Mutations in a minibinder against the retron Ec48 family effector

The target was the retron Ec48 family effector membrane protein from Vibrio vulnificus, possibly a single domain of it.

Target sequence: YKLAISNSIVNNHISNFKLFCDFVDREIEKRKLINPDDVDFFTLYLIVFPKSKKGVFNDFSRYENLINEINGVIQSSNNSYISKKGKLSDIKGSFNYKYHQYEMKDVLDNAGFNISINHRNAFFEVEEQIMELIRVIGKAFVYEEHCEPIIKREYL

Starting binder sequence: MRRVKTTEEQFRALIERLKRENGYEKDLTDSQRALLLSQWRADGGIVSGALVRVIEFAYRIANE

Predicted complex (target, then binder):
Amino acid sequence: YKLAISNSIVNNHISNFKLFCDFVDREIEKRKLINPDDVDFFTLYLIVFPKSKKGVFNDFSRYENLINEINGVIQSSNNSYISKKGKLSDIKGSFNYKYHQYEMKDVLDNAGFNISINHRNAFFEVEEQIMELIRVIGKAFVYEEHCEPIIKREYL
Amino acid sequence: MRRVKTTEEQFRALIERLKRENGYEKDLTDSQRALLLSQWRADGGIVSGALVRVIEFAYRIANE
Repeated sequence: YKLAISNSIVNNHISNFKLFCDFVDREIEKRKLINPDDVDFFTLYLIVFPKSKKGVFNDFSRYENLINEINGVIQSSNNSYISKKGKLSDIKGSFNYKYHQYEMKDVLDNAGFNISINHRNAFFEVEEQIMELIRVIGKAFVYEEHCEPIIKREYL
Repeated sequence: MRRVKTTEEQFRALIERLKRENGYEKDLTDSQRALLLSQWRADGGIVSGALVRVIEFAYRIANE
């Protein structure tokens, strides 16, 4: 019966969202620099479980795309940082960290994280905690074969 | 968000308040209300940020 099946799927969708929010809230509480009011849990949930409304919990294509976008920004900034390393000036001072912040903010905004442009080190500390949060969400909910690592940030 | 212990009446009032405050036109189904009440009871009668988000999620589903 379509109505009975639809109600069960909707209730599972809601129940799984509760489980997700409980987990993510606990992880946020461990971290000083992430305010739960700056996280759109609905957007983030649908990154991990895009077909939850249809009762499907094994499609991780949006989570994989998020990781690919993050790694793209990291790789671009790593390349820029490395190419300036041989210059006379301090390498940290020659890297365009403001451009990096705008690129990363755009990616993370689309994943439900509202982060601010900031002083270099202040941004990198928030970035680290958000990357670790994304990583632990992946370890908790995403099948290992779809859980690609976030690459090392060399531009710090 | 702080965790707040509530009565069942207070929790039901919260569900209705969130509908009004967010301008949702359609009400929750009886099945969705029962699910939200069971979640509230499972949490020991405590309303957390997670439970508030779940109420809003249920309304988003009802109004799609």

All structures and binding outcomes described here were predicted by computation, and none was measured in an assay.

Step 1. Alanine in place of Val54, in the binder's third helix, had a beneficial effect on predicted affinity. The valine had rested against the target's Phe17 and Lys18, and the alanine kept only the Lys18 contact. Nearby, binder Ala50 gained a contact with target Asp22, and binder Arg53 gained one with target Cys21. The smaller side chain may have let this part of the helix settle closer to the target, repaying the loss at Phe17. The mutant became the current lead.

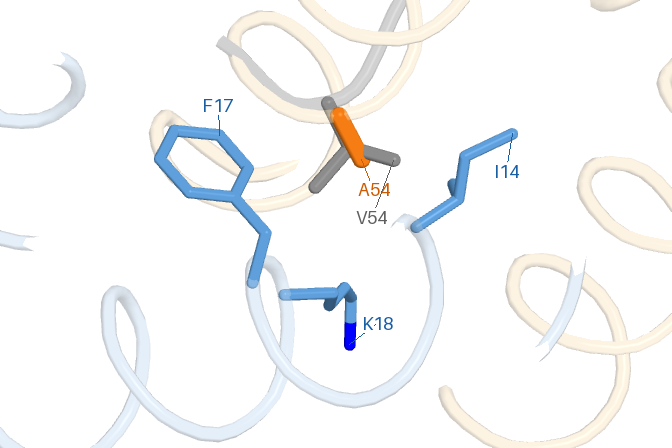
Alanine (orange) in place of binder Val54 (gray), with the target's Ile14, Phe17 and Lys18 in blue. In every panel, a dashed line is a polar contact in that particular model; the text goes by what most predictions agree on, which may be fewer bonds.

Step 2. With glutamine in place of Ala50, also in the third helix, the predicted affinity fell sharply. The alanine had fitted against the target's Lys18, Cys21 and Asp22. The mutant could not be placed on the target with confidence, so there were no reliable new contacts to compare. A plausible inference was that a methyl group suited this close approach and a longer side chain disturbed it. Ala50 was retained.

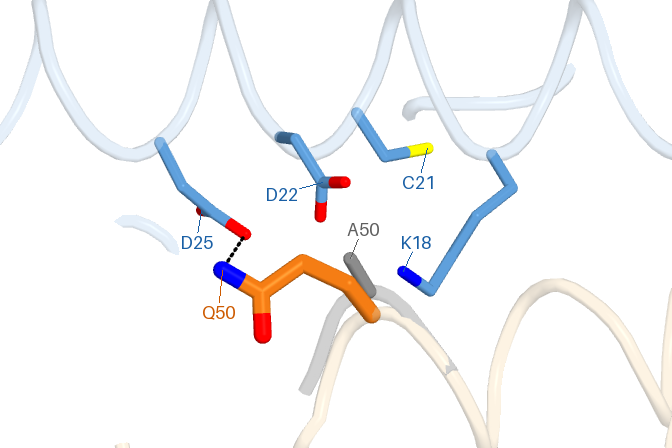
Glutamine in place of binder Ala50, with the target's Lys18, Cys21, Asp22 and Asp25.

Step 3. Carrying methionine in place of Leu51, the binder was predicted to bind about as well as the current lead. Both side chains lay against target Lys18 from the third helix, although the neighboring binder Ala50 lost its own contact with that lysine. Exchanging a branched hydrophobic side chain for a flexible one seemed to matter little here, and the mutation was not kept.

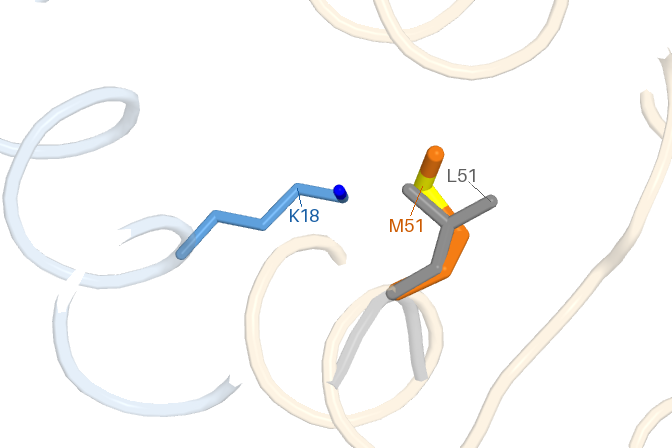
Methionine in place of binder Leu51, beside the target's Lys18.

Step 4. Tyrosine in place of Leu35, in the binder's second helix, was strongly detrimental to predicted affinity. The leucine had made contact with the target's Asn11 and Ile14. The tyrosine still touched Asn11 and formed a hydrogen bond to target Ser15, but it no longer reached Ile14. Elsewhere, binder Ile61 picked up target Val10 while binder Ala50 lost target Lys18. The large ring probably fitted poorly, and the new hydrogen bond apparently could not make up for the hydrophobic pairing of leucine with isoleucine. Leu35 stayed.

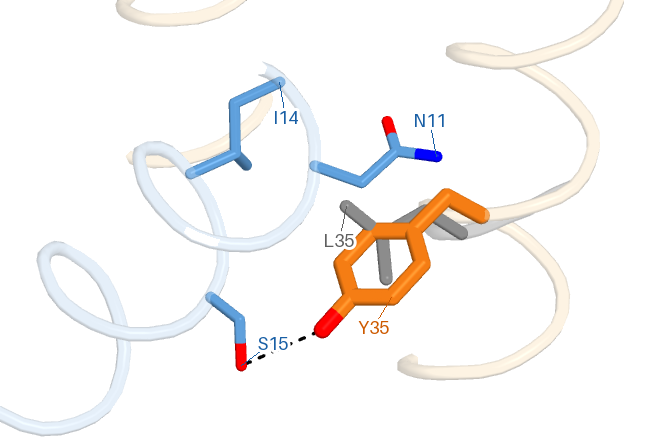
Tyrosine in place of binder Leu35, with the target's Asn11, Ile14 and Ser15.

Step 5. With isoleucine in place of Leu51, the computed affinity stayed about where it was. The isoleucine met target Lys18 as the leucine had, and no other contact changed. Moving the branch point closer to the backbone made no evident difference, which suggested that this position did not demand a particular shape. The current lead was unchanged.

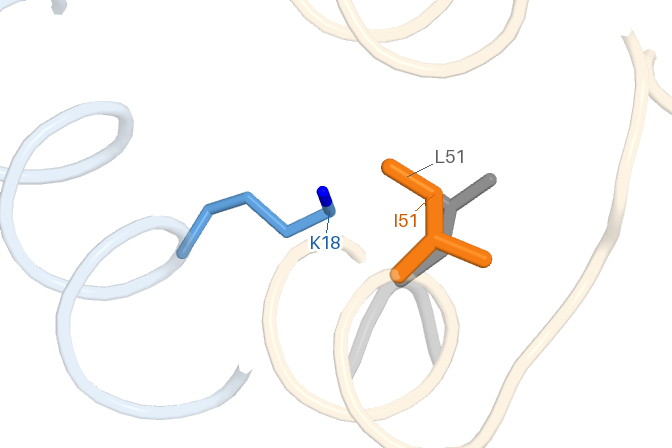
Isoleucine in place of binder Leu51, beside the target's Lys18.

Step 6. Carrying proline in place of Ala58, the binder was predicted to bind far worse than the current lead. The proline touched target Ile14, as the alanine had, but binder Ile61, about a turn further along the third helix, lost its contact with the same residue. Proline has no backbone amide hydrogen to donate and tends to bend a helix. Distortion of this binding helix was therefore a likelier cause than anything in the proline's own contact. The mutation was discarded.

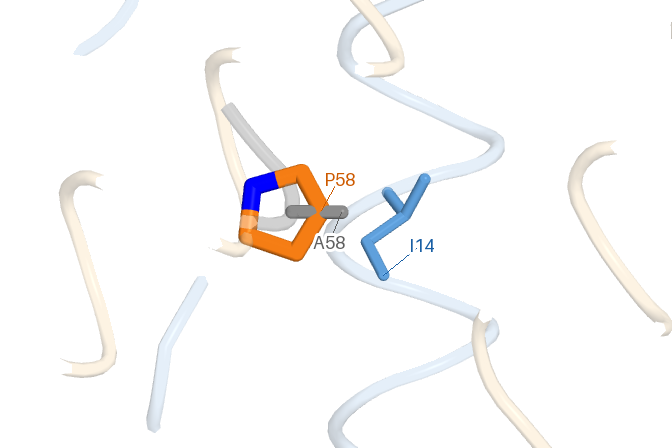
Proline in place of binder Ala58, beside the target's Ile14.

Step 7. From glycine in place of Leu51, essentially no effect on affinity was expected. The leucine's contact with target Lys18 dwindled to a marginal one once the side chain was gone. Taken with the methionine and isoleucine results, this implied that position 51 contributed little to the interface. A residue could evidently touch the target without the design depending on it. The current lead kept its leucine.

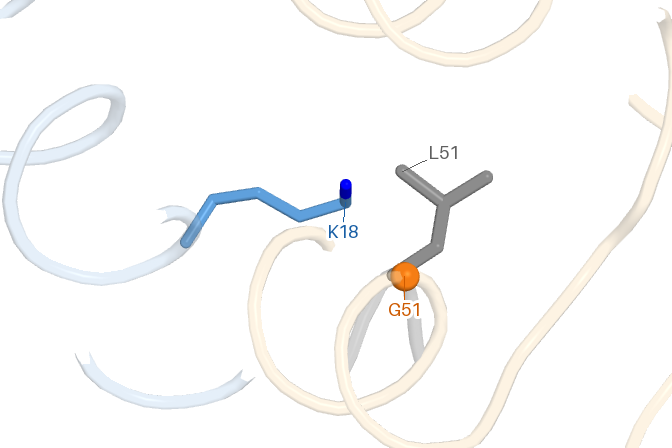
Glycine in place of binder Leu51, beside the target's Lys18.

Step 8. With leucine in place of Gln39, in the second helix, the predicted affinity rose. In the current lead the glutamine had only grazed the target's Ser15 and Lys18, whereas the leucine sat firmly against Lys18. Lysine is charged at its tip, but the hydrocarbon chain leading to that tip offers a nonpolar surface. Leucine probably made better use of this surface than the polar amide had. The mutation joined Ala54 in the current lead.

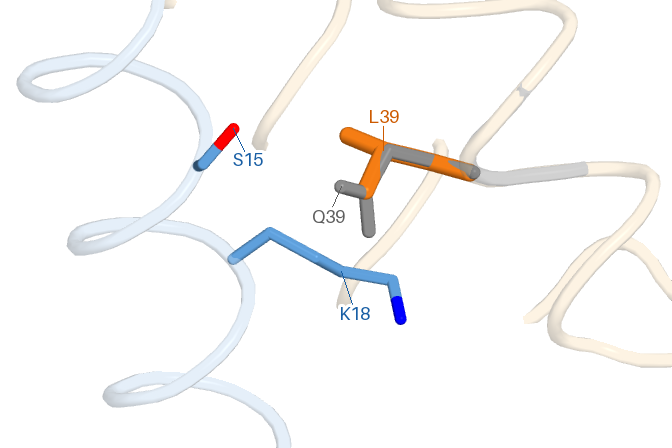
Leucine in place of binder Gln39, with the target's Ser15 and Lys18.

Step 9. Carrying leucine in place of Gln32, near the start of the second helix, the binder was expected to bind much like the current lead. The glutamine had leaned on target Ile14, while the leucine only brushed the target's Val10, Asn11 and Ile14. Binder Ser31 also lost its hydrogen bond to Asn11. Any benefit of a more hydrophobic side chain may have been canceled by the looser fit, and the mutation was not carried forward.

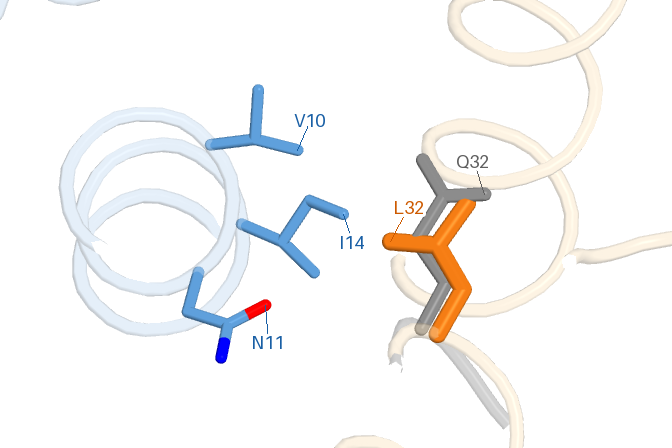
Leucine in place of binder Gln32, with the target's Val10, Asn11 and Ile14.

Step 10. Lysine in place of Arg53, in the binder's third helix, had no appreciable effect on predicted affinity. Like the arginine, the lysine lay along the target's Phe17, Cys21 and Phe41 and formed a salt bridge with target Asp25. Both residues carry a positive charge at the end of a long chain, and either seemed able to cover the nonpolar patch while reaching the aspartate. Arg53 remained in the current lead.

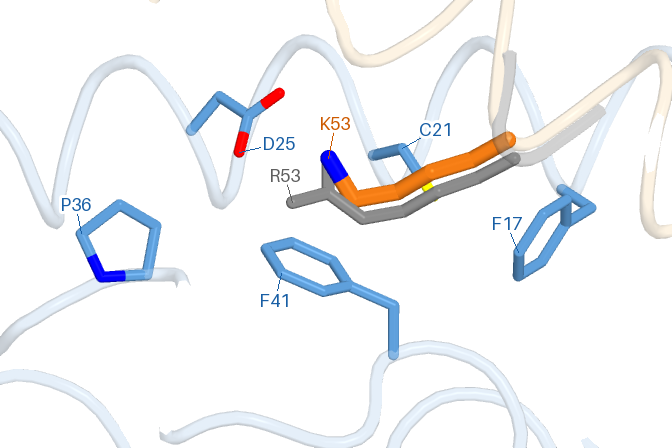
Lysine in place of binder Arg53, with the target's Phe17, Cys21, Asp25, Pro36 and Phe41.

Step 11. With arginine in place of Glu64, the binder's last residue, the predicted affinity dropped. From its position just beyond the third helix, the glutamate had formed a salt bridge with the target's Lys53. The arginine made no lasting contact with the target. Reversing the charge removed an attraction and may have added repulsion from the lysine, which suggested that even this terminal residue contributed. Glu64 was kept.

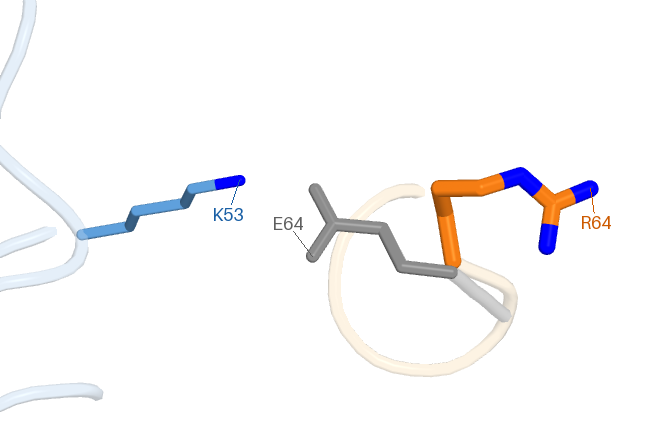
Arginine in place of binder Glu64, with the target's Lys53.

Step 12. Carrying methionine in place of Gln32, the binder was predicted to bind better than the current lead. The methionine preserved the glutamine's contact with target Ile14, and the adjacent binder Ser31 gained a contact with target Asn7. Methionine is unbranched near the backbone and has about the reach of glutamine, but is much less polar. It may thus have offered Ile14 a hydrophobic partner without the loosening seen with leucine in step 9. This mutant, which also held Leu39 and Ala54, became the current lead.

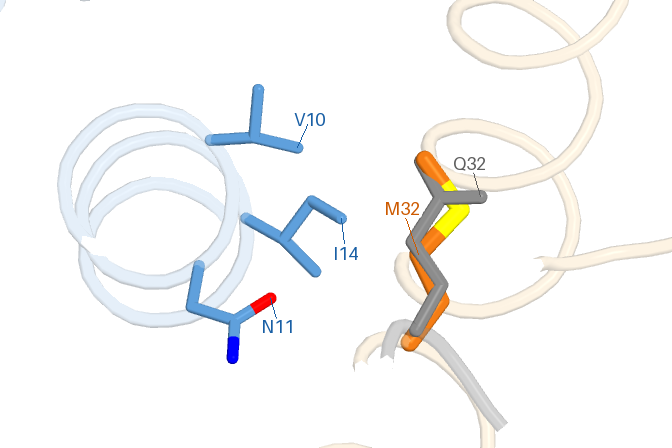
Methionine in place of binder Gln32, with the target's Val10, Asn11 and Ile14.

Step 13. Valine in place of Arg53 was detrimental to the computed affinity. The valine still touched target Phe17 and picked up target Phe42, but the arginine's contacts with Cys21 and Phe41 disappeared, along with the salt bridge to Asp25. Since lysine had been tolerated, the position appeared to need length, positive charge or both. Valine removed the two together, so their contributions could not be separated. The mutation was dropped.

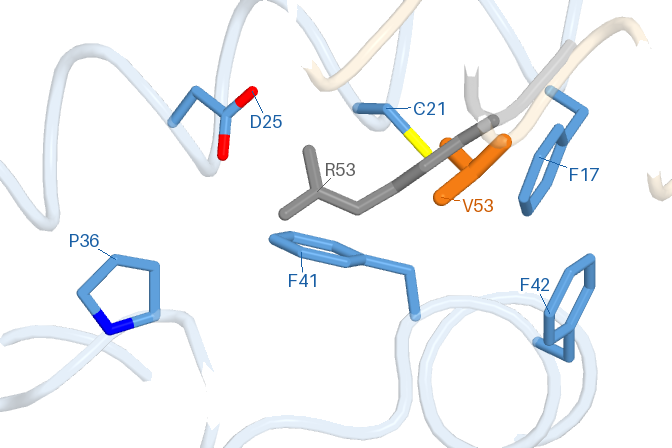
Valine in place of binder Arg53, with the target's Phe17, Cys21, Asp25, Pro36, Phe41 and Phe42.

Step 14. With leucine in place of Asp43, in the second helix, the modelled affinity fell. The aspartate had formed a salt bridge with target Lys18 while sitting near the like charge of target Asp22. The leucine removed that unfavorable pairing but also the salt bridge, and it made only glancing contact with Lys18. The attraction had apparently outweighed the repulsion. Leucine had helped beside this same lysine at position 39, but here a charged partner seemed more useful, and Asp43 stayed.

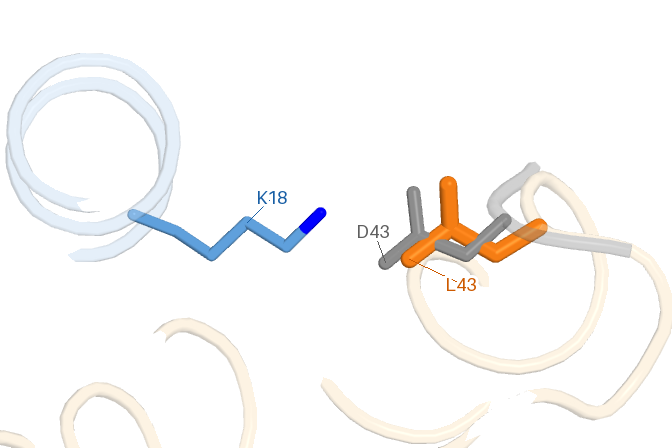
Leucine in place of binder Asp43, beside the target's Lys18.

Step 15. Carrying asparagine in place of Phe57, in the third helix, the binder was predicted to bind far more weakly than the current lead. The phenylalanine had nestled among the target's His13, Ile14, Phe17, Phe42 and Tyr45. The asparagine held no stable contact with the target, the binder moved to a different pose, and binder Met32 lost target Ile14. The ring had probably anchored the binder in this largely aromatic pocket, which a small polar side chain could not fill. Phe57 was retained.

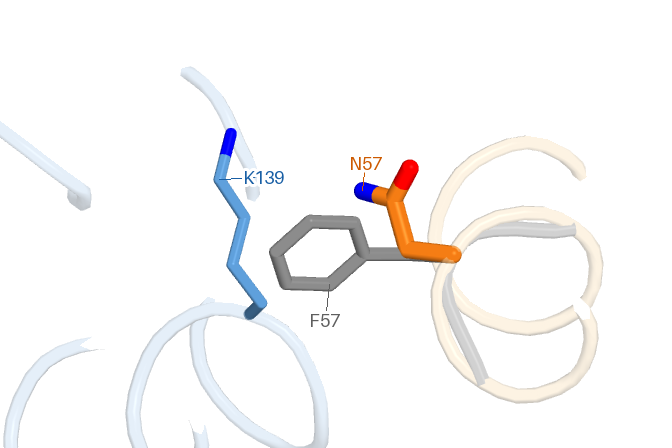
Asparagine in place of binder Phe57, with the previous binder laid onto the new pose and the target's Lys139 shown.

Step 16. Arginine in place of Ala50 had a strongly detrimental effect on predicted affinity. The arginine kept the alanine's contacts with the target's Lys18, Cys21 and Asp22, reached target Asp25, and formed a salt bridge with Asp22. The only contact lost was between binder Arg53 and target Cys21, so the contacts alone did not explain so large a drop. Together with the glutamine of step 2, the result suggested that a long side chain crowded this site, even with a complementary charge. The current lead kept Ala50.

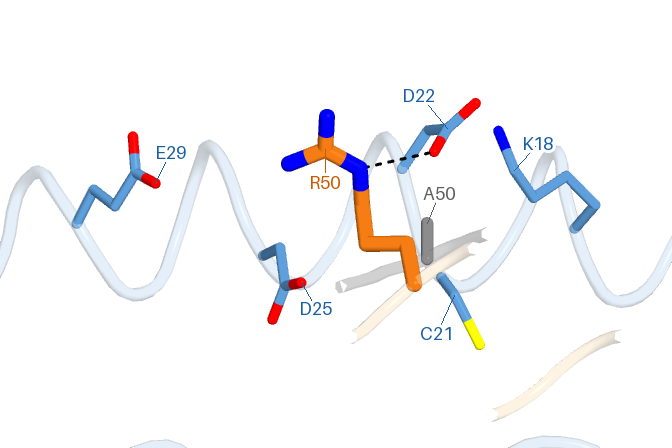
Arginine in place of binder Ala50, with the target's Lys18, Cys21, Asp22, Asp25 and Glu29.

The best design overall was the one from step 12, with methionine in place of Gln32, leucine in place of Gln39 and alanine in place of Val54. It was predicted to bind far better than the starting binder, and its interface was modelled with confidence.

Final binder sequence: MRRVKTTEEQFRALIERLKRENGYEKDLTDSMRALLLSLWRADGGIVSGALVRAIEFAYRIANE

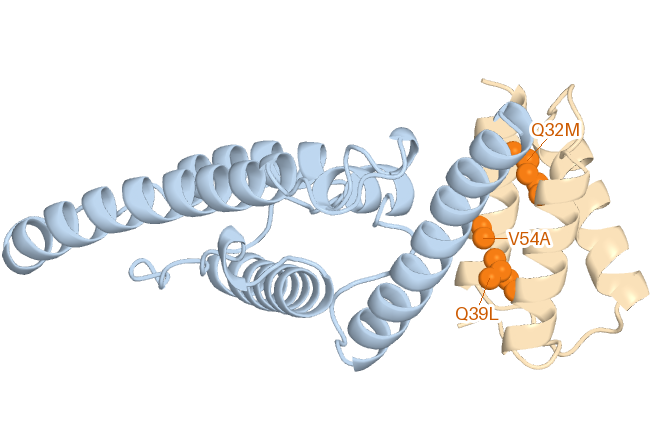
The final complex, with the target in pale blue, the binder in pale orange and the side chains that differ from the start as orange spheres.

For this target, the predictions favored a binder that laid two helices against the helical surface running from target Asn7 to Asp25. The apparent anchor was the aromatic ring of binder Phe57, in the pocket formed by the target's His13, Ile14, Phe17, Phe42 and Tyr45. Around it, they favored well-fitting hydrophobic side chains: binder Met32 and Leu35 against target Ile14, and binder Leu39 along target Lys18. Small residues were preferred at binder positions 50 and 54, where the third helix passed close to Lys18, while position 51 accepted every replacement tried.

The predictions also favored keeping the charge pairs: binder Asp43 with target Lys18, arginine or lysine at binder position 53 with target Asp25, and binder Glu64 with target Lys53. The changes to avoid were long side chains at position 50, a bulky ring at 35, proline within the third helix at 58, a small polar residue at 57, and replacements that broke those salt bridges. A new hydrogen bond or salt bridge did not improve predicted binding where the side chain making it seemed too large for its site.